An arginine set between two glutamates marked the site on this target, the large ribosomal subunit protein uL24 from a Planctomycetota bacterium. The binder was a nanobody (VHH) of 120 residues. All structures here were computed, and every binding outcome was inferred from those models rather than measured.

Target sequence: MHIKNGDEVVVISGNHAGQRGKIVSILKNSDRVLVEGVNLRVKNLRKTQSNPQGGTVEREMPLHISNIALWSDKAGRGVRTRIERSDGKSTRIGIPCGTKFD

Starting nanobody: QVQLQESGGGLVQPGGSLRLSCAASGSDIIIKDEGWYRQTPGNQRELVATIDSSGRTEYADSLKGRFTISRENAENTVYLQMNSLKPEDTAIYYCKYPVELENGGHVRYWGQGTQVTVSS

The predicted pose of the binder on its target:
């Protein structure tokens, strides 16, 4: 799958299927991504001398790239892509919608 | 790590005012949007107000004109001035402090919440 930061994706399998968001980071060593608003982990912060009020912290946890697809507004769903090359430039094209993901 | 200290809540009569504060301390990290949210039992947290790094503010439509968000940059403190309070403003108010990580991920810190009660 050819992806980059800022791509809109949808989760296509697993507990988070159907959730959408933009890729904010690609974790190259593990074939995973962070997707804004997807796969959130929430922790309660312990009350300590340095943090007497506590509180919570939340962040996106990594998703494997096999569980996501590029979102096509035209198709209204996640789509597979093909690479179209012209004059040394590559463009990702949604199948069958024809959406360009530049 | 970020630490949040919320204060300013309490019990107030209708028409009264309260000023909430949220002081952030900890690691020196770039901040995008800070804000206040509120929550009543059985409901999701709803936006009250946000302020970004440039000072631009956004408010929930129903609160426009009654609430003002501001920031004191020297102390990393965000304020919510609440005027003309109504019983429907009764909620737990949370400050939100987002932190952008070096890998492009975001960590969002929430305060413990401060109760605001408006009763006749």
């Amino acid at each position: 799958m050819h992806i980059k930061n800022g791509d809109e994706v949808v989760v296509i399998s697993g507990n988070h299927a159907g959730q959408r968001g933009k890729i904010v980071s690609i974790l190259k060593n593990s074939d995973r991504v962070l997707v804004e608003g997807v796969n959130l982990r929430v922790k309660n912060l312990r009350k300590t001398q340095s943090n007497p009020q506590g509180g919570t912290v939340e962040r996106e946890m990594p998703l494997h790239i096999s569980n996501i697809a590029l979102w096509s507004d035209k198709a209204g769903r996640g789509v597979r892509t093909r690479i179209e090359r012209s004059d040394g430039k590559s463009t990702r094209i949604g199948i069958p919608c024809g959406t360009k993901f530049d | 790590q970020v630490q949040l200290q919320e204060s300013g809540g309490g019990l107030v009569q209708p028409g009264g005012s309260l000023r909430l504060s949220c002081a952030a301390s900890g690691s020196d990290i770039i901040i995008k949007d800070e804000g206040w949210y509120r929550q009543t039992p059985g409901n999701q947290r709803e936006l009250v107000a946000t302020i970004d790094s440039s000072g631009r503010t956004e408010y929930a439509d129903s609160l426009k004109g009654r609430f003002t968000i501001s920031r004191e940059n020297a102390e990393n403190t965000v304020y919510l001035q609440m005027n003309s309070l109504k019983p429907e403003d009764t909620a737990i108010y949370y400050c939100k402090y987002p932190v952008e990580l070096e890998n492009g991920g975001h960590v969002r810190y929430w305060g413990q919440g401060t109760q605001v009660t408006v009763s006749s």

Numbering runs sequentially along each chain and follows no antibody scheme. The arginine was the target's R59, on a strand running from T56 to E60. The nanobody lay along it, with R108 of CDR3 and W110 of the framework pairing backbone to backbone with target E58 and T56. Each mutant was made from the best design so far, called the parent.

## Mutant 1: position 57

With T to I at position 57, predicted affinity stayed about level with the parent's. Neither side chain at this CDR2 position made steady contact with the target, which probably explains the indifference. The starting design remained the parent.

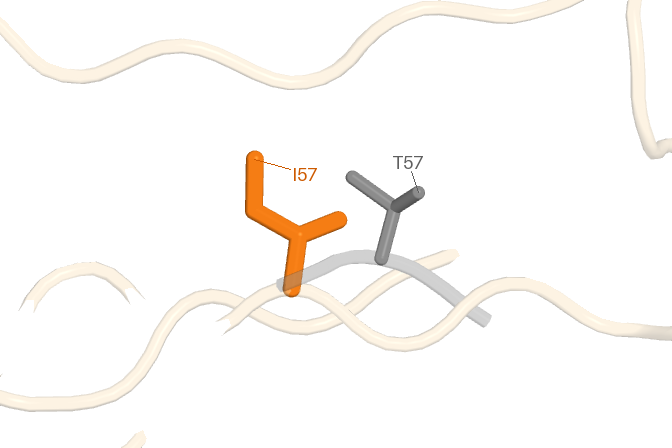
T to I at position 57, with the old side chain gray and the new one orange; target residues, blue in these close-ups, are too distant to be drawn. In every panel, a dashed line is a polar contact in that particular model; the text goes by what most predictions agree on, which may be fewer bonds.

## Mutant 2: positions 33 and 105

According to the model, D to E at position 33 with G to P at position 105 likely weakened binding greatly. In the parent, D33 in CDR1 had no steady target contact and G105 in CDR3 only grazed target L34. The mutant could not be placed reliably. Proline may have denied the loop a shape that glycine allowed, but the pair, which was dropped, did not separate the causes.

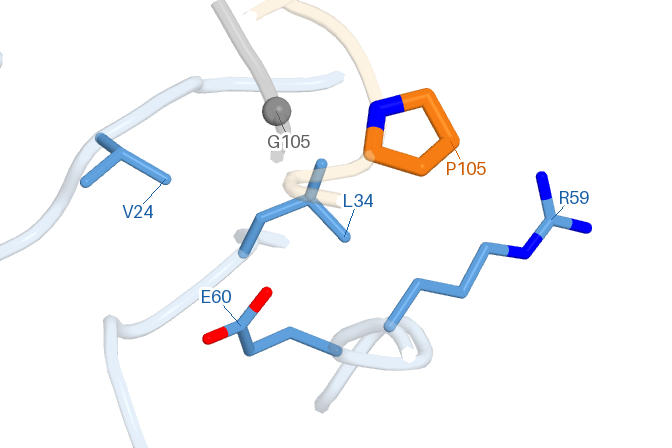
G to P at position 105, overlaid on the parent's pose, with target V24, L34, R59 and E60.

## Mutant 3: positions 106 and 107

The mutant with H to F at position 106 and V to A at position 107 was predicted to bind better than the parent. F106, like the histidine, only brushed target E58, R59 and E60, while A107 gave up valine's packing against target V57 and R59. The binder's L101 now rested against R59, so the smaller residue may have let CDR3 settle differently. Both substitutions were carried forward.

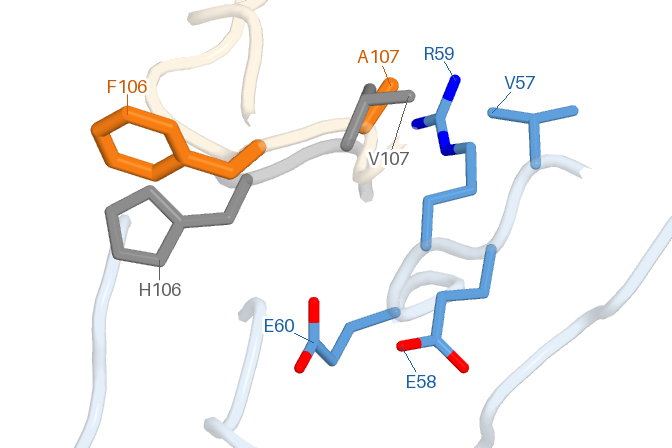
H to F at position 106 and V to A at position 107, with target V57, E58, R59 and E60.

## Mutant 4: positions 101 and 104

The binder bearing L to E at position 101 and G to L at position 104 was predicted to underperform the parent. E101 replaced leucine's packing against target R59 with a salt bridge. However, L104 made only glancing contacts, and the binder's N103 lost its backbone hydrogen bond to target S25. Disturbing the loop may have cost more than the charge pair earned. Neither substitution was kept.

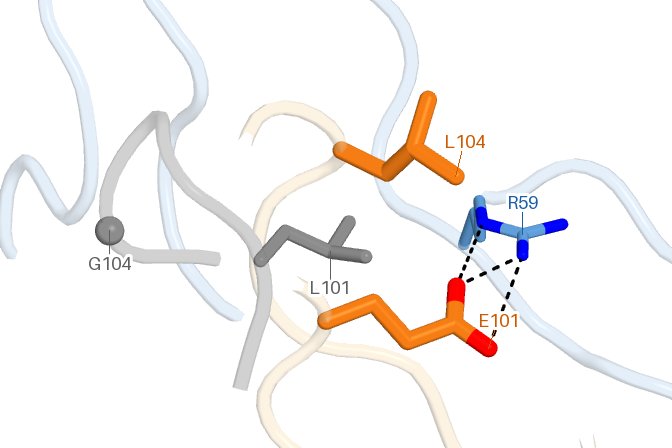
L to E at position 101 and G to L at position 104, with target R59 and the parent overlaid on the new pose.

## Mutant 5: positions 98 and 101

For P to K at position 98 with L to E at position 101, predicted affinity rose. Where proline had made no steady contact, K98 formed a salt bridge with target E36. E101 both lay against target R59 and paired with its charge, and the binder's F106 gained packing against target E36 and a backbone hydrogen bond to E60.

This mutant became the parent. E101 had now appeared in both a loss and a gain, so its companion substitution evidently mattered.

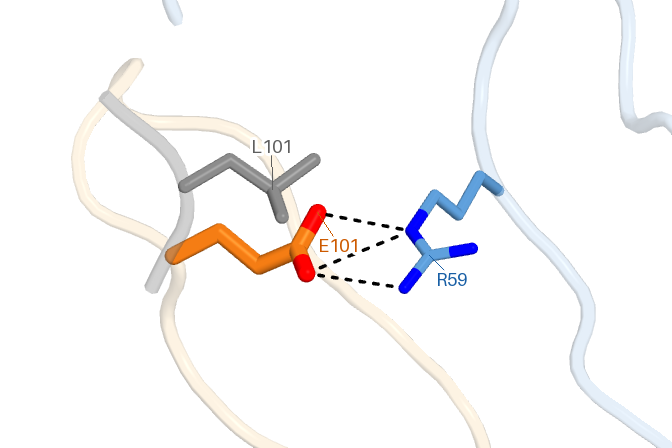
L to E at position 101, with target R59.

## Mutant 6: positions 105 and 107

The model suggested that G to S at position 105 with A to D at position 107 sharply diminished binding. S105 stayed at the fringe of target V24 and L34, while D107 met target V57 and formed a salt bridge with R59. Meanwhile, the binder's K98 lost its bridge to target E36, and F106 its backbone bond to E60. The new charge pair apparently could not make up for these losses, and the parent stood.

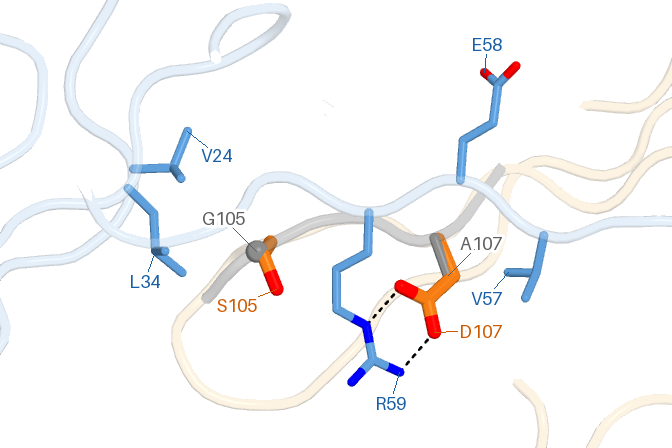
G to S at position 105 and A to D at position 107, with target V24, L34, V57, E58 and R59.

## Mutant 7: positions 108 and 109

Relative to the parent, the mutant with R to E at position 108 and Y to G at position 109 was expected to bind far worse. The parent's R108 had formed a salt bridge with target E60, and Y109 had covered target L45 and V57 while hydrogen bonding to R59. No dependable pose emerged for the mutant, which was discarded. An acid among the target's glutamates and the removal of a ring were both plausible causes.

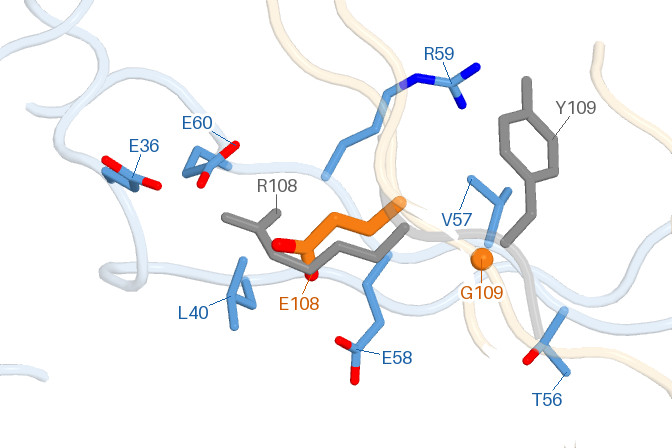
R to E at position 108 and Y to G at position 109, overlaid on the parent's pose, with target E36, L40 and T56 through E60.

## Mutant 8: positions 33 and 106

The binder carrying D to E at position 33 and F to P at position 106 fell short of the parent in the prediction. Position 33 stayed clear of the target. P106 leaned on target V24, giving up phenylalanine's contact with E36 and the backbone bond to E60. Proline has no amide hydrogen to donate and restricts the backbone, either of which could have mattered. The pair was dropped.

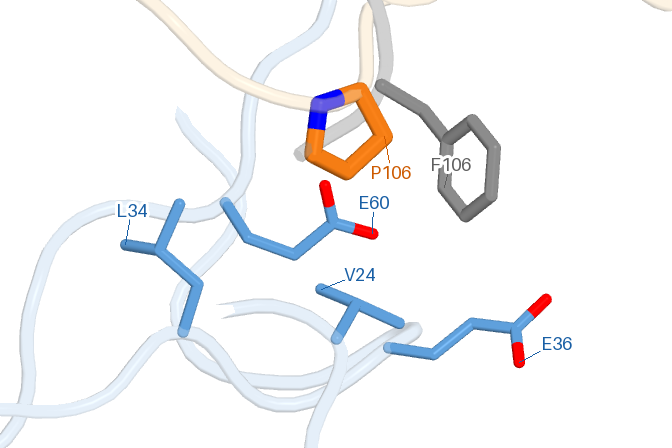
F to P at position 106, with target V24, L34, E36 and E60.

## Mutant 9: positions 105 and 106

With G to P at position 105 and F to R at position 106, predicted affinity fell steeply. P105 pressed against target L34, but R106 formed no salt bridge with the nearby glutamates and lost phenylalanine's contacts. The bond from the binder's N103 to target S25 also disappeared, suggesting a displaced loop. The parent was retained.

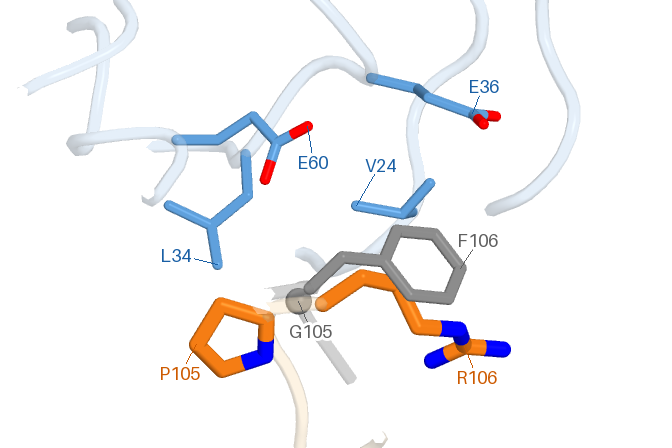
G to P at position 105 and F to R at position 106, with target V24, L34, E36 and E60.

## Mutant 10: position 109

By the model's account, Y to E at position 109 likely weakened binding severely. Glutamate still touched target V57 but lost tyrosine's contact with L45 and its hydrogen bond to R59. This lone substitution suggested that the greasy patch suited a broad ring much better than a charge. Y109 stayed.

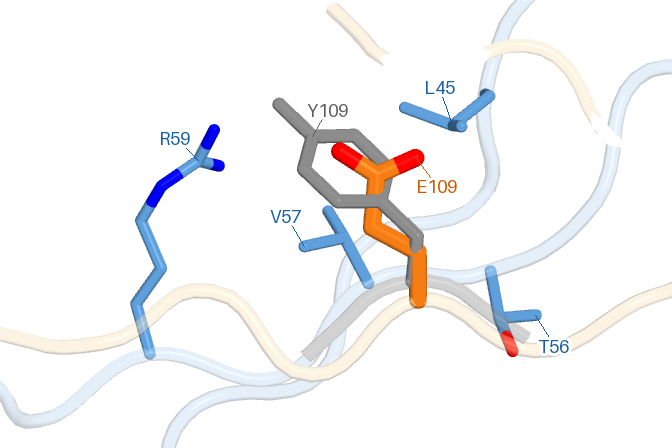
Y to E at position 109, with target L45, T56, V57 and R59.

## Mutant 11: position 108

The mutant with R to Y at position 108 was predicted to bind better than the parent. Tyrosine kept the backbone pairing with target E58 and traded the salt bridge to E60 for a hydrogen bond. It also lay against target L40, E58 and E60 and bonded to the backbone of G37. A ring with a polar tip seemed to suit this partly greasy, partly polar surface, and the mutant became the parent.

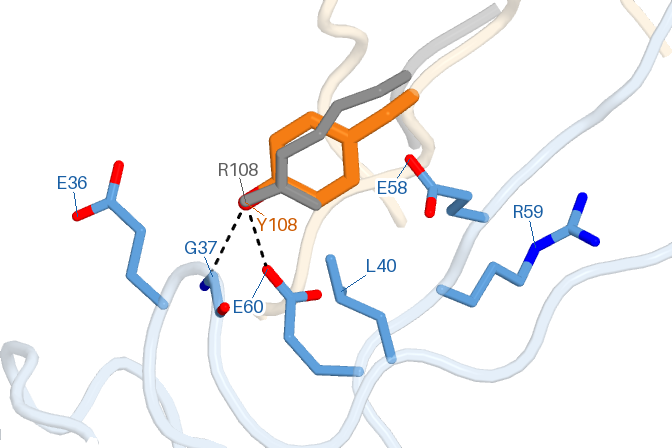
R to Y at position 108, with target E36, G37, L40, E58, R59 and E60.

## Mutant 12: position 108

The binder bearing Y to V at position 108 was predicted to trail the parent by a wide margin. Only the backbone pairing with target E58 survived at this position. Valine was presumably too short to reach target L40, and it had no polar group for G37 or E60. It was not kept.

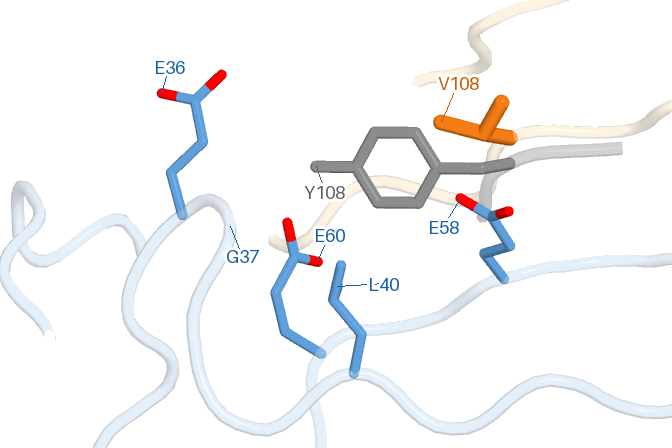
Y to V at position 108, with target E36, G37, L40, E58 and E60.

## Mutant 13: positions 101 and 108

For E to Y at position 101 with Y to W at position 108, computed affinity dropped sharply. The substitutions removed the acid that paired with target R59 and put a bulkier ring, without a hydroxyl, where tyrosine had met G37 and E60. The model found no trustworthy pose, leaving the share of each unclear. The parent was unchanged.

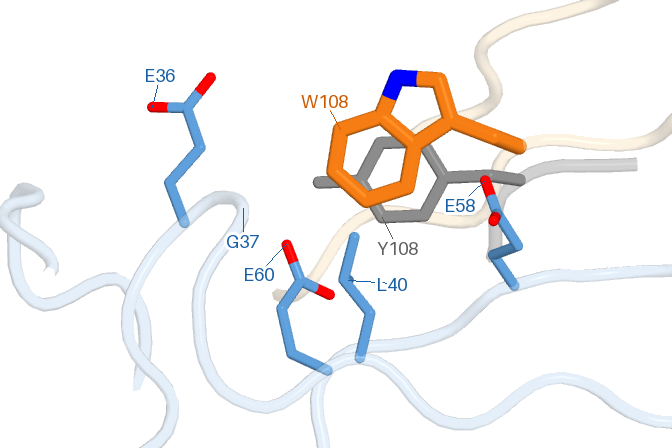
Y to W at position 108, with target E36, G37, L40, E58 and E60.

## Mutant 14: position 108

The model indicated that Y to F at position 108 greatly diminished binding. Phenylalanine still lay against target G37, L40 and E58 and kept the backbone pairing, but the hydrogen bonds to G37 and E60 were gone. Because the residues differ only by a hydroxyl, that group appeared central to tyrosine's advantage. Y108 was retained.

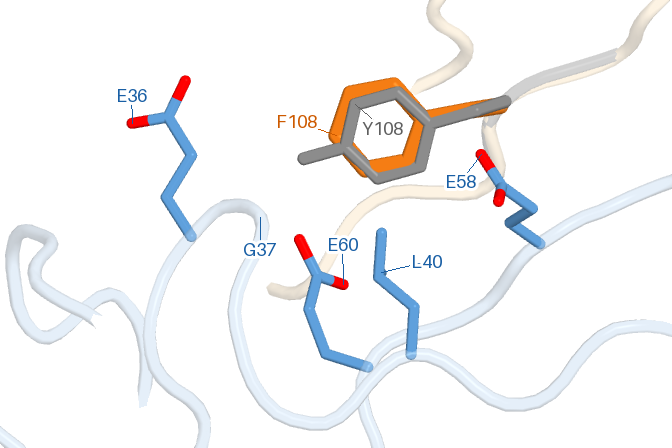
Y to F at position 108, with target E36, G37, L40, E58 and E60.

## Mutant 15: positions 103 and 104

Compared with the parent, the mutant with N to Y at position 103 and G to R at position 104 was predicted to bind worse. N103 had made a backbone bond to target S25 and rested against L34, whereas Y103 merely skimmed S25. R104 came near target E60 without forming a salt bridge. The added bulk seemed to bring little in return, and the pair was dropped.

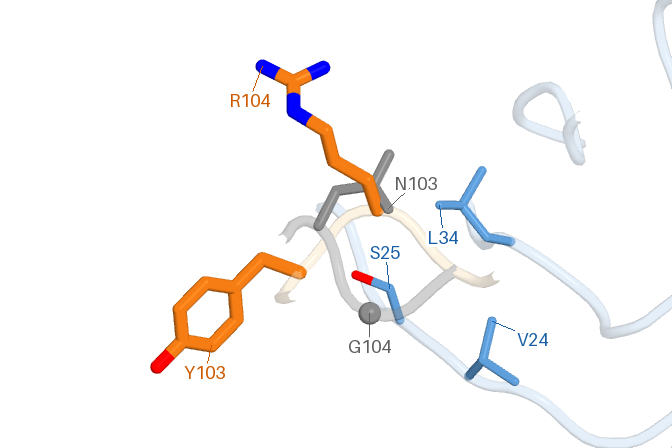
N to Y at position 103 and G to R at position 104, with target V24, S25 and L34.

## Mutant 16: positions 101 and 105

The binder with E to P at position 101 and G to A at position 105 was predicted to fare far worse than the parent. P101 had no steady target contact, although the binder's E102 took over the salt bridge to target R59. A105 touched the target only lightly, and the binder's N103 lost its hold on S25 and L34. A replacement bridge apparently could not rescue the altered loop, so the parent stood.

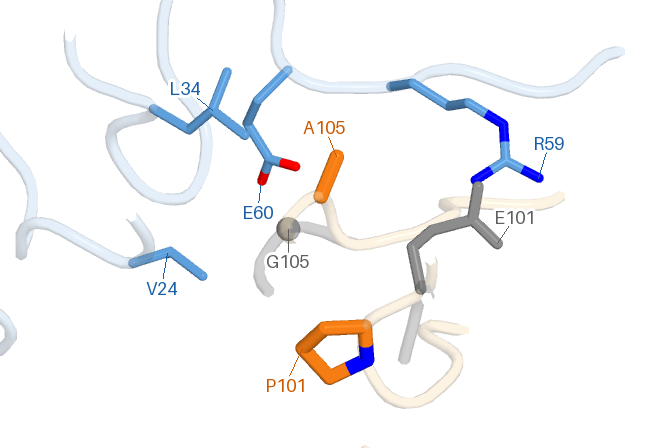
E to P at position 101 and G to A at position 105, with target V24, L34, R59 and E60.

## Mutant 17: position 108

With Y to I at position 108, predicted affinity fell a long way. Like valine, isoleucine kept only the backbone pairing with target E58. A somewhat larger hydrocarbon evidently replaced neither the ring's reach nor the hydroxyl's bonds, and tyrosine stayed.

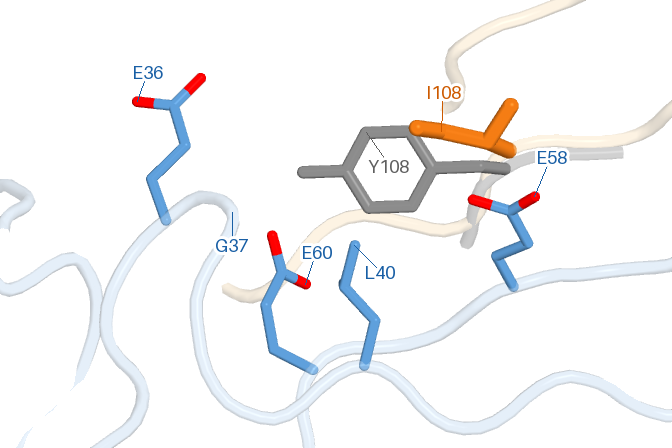
Y to I at position 108, with target E36, G37, L40, E58 and E60.

## Mutant 18: positions 101 and 105

In the model, E to Y at position 101 with G to L at position 105 likely cut binding substantially. Y101 lay against target R59 with a hydrogen bond in place of the salt bridge. L105 packed against target L34, but the binder's N103 lost S25 and L34, and F106 lost E36. Leucine may have displaced its neighbors. Neither substitution was kept.

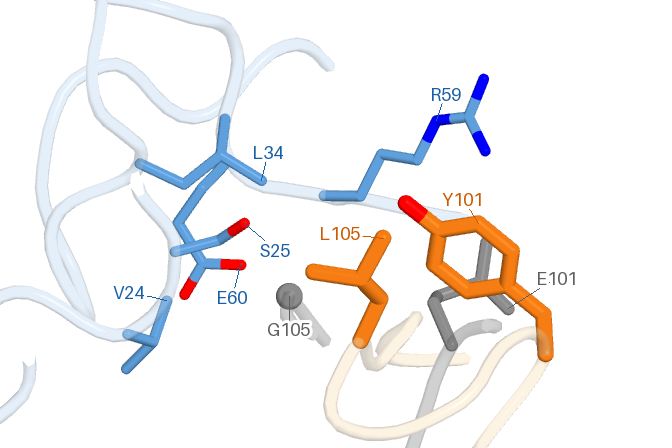
E to Y at position 101 and G to L at position 105, with target V24, S25, L34, R59 and E60.

## Mutant 19: positions 103 and 108

The mutant with N to L at position 103 and Y to F at position 108 was expected to bind far worse than the parent. It yielded no reliable pose, so what became of position 103's contacts with target S25 and L34 was unknown. Losing the hydroxyl at position 108 had already been costly alone, and leucine's own effect could not be judged. The pair was discarded.

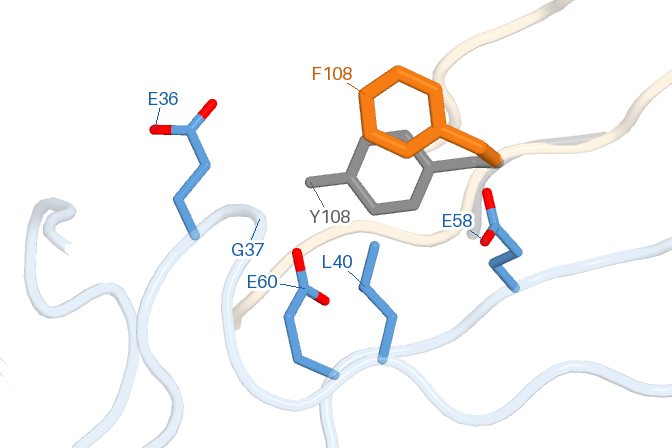
Y to F at position 108, overlaid on the parent's pose, with target E36, G37, L40, E58 and E60.

## The final design and its target

The best design was mutant 11, which carried K98, E101, F106, A107 and Y108. Its interface was modelled with confidence, and it was predicted to bind far better than the starting nanobody.

Final sequence: QVQLQESGGGLVQPGGSLRLSCAASGSDIIIKDEGWYRQTPGNQRELVATIDSSGRTEYADSLKGRFTISRENAENTVYLQMNSLKPEDTAIYYCKYKVEEENGGFAYYWGQGTQVTVSS

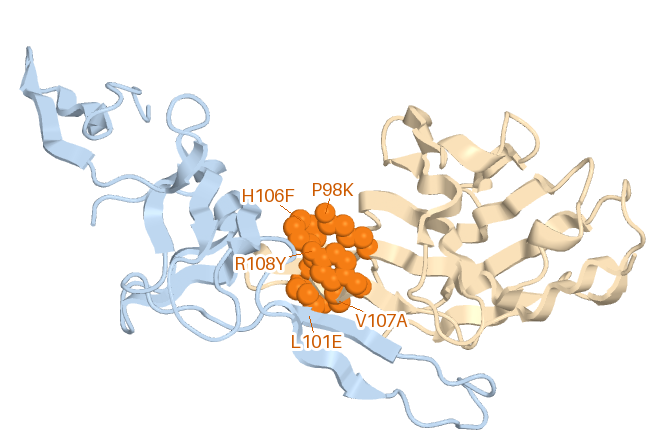
The whole final complex, with the target pale blue, the binder pale orange and the side chains that differ from the start as orange spheres.

The predictions favored a binder that paired its backbone with target T56 and E58, through W110 and Y108, and covered the surface beside that strand with rings. Position 108 needed tyrosine, with its ring against target L40 and its hydroxyl available to G37 and E60. Position 109 preferred tyrosine to an acid over target L45 and V57. At the edge, framework residues Q3, E6 and Q112 met the target's loop at N51 and Q53.

The models also favored complementary charges, with binder K98 facing target E36 and E101 facing R59, along with an aromatic F106 and a small A107. These arrived in pairs, so their individual worth remained uncertain.

The changes to avoid were removing the hydroxyl or ring at position 108, placing an acid at 109, and crowding or stiffening the loop where N103 held target S25. Every mutant that replaced G104 or G105 was predicted to bind worse, though each carried a second substitution. The predictions favored keeping those glycines, and a new salt bridge did not pay off when the loop's existing backbone bonds were lost with it.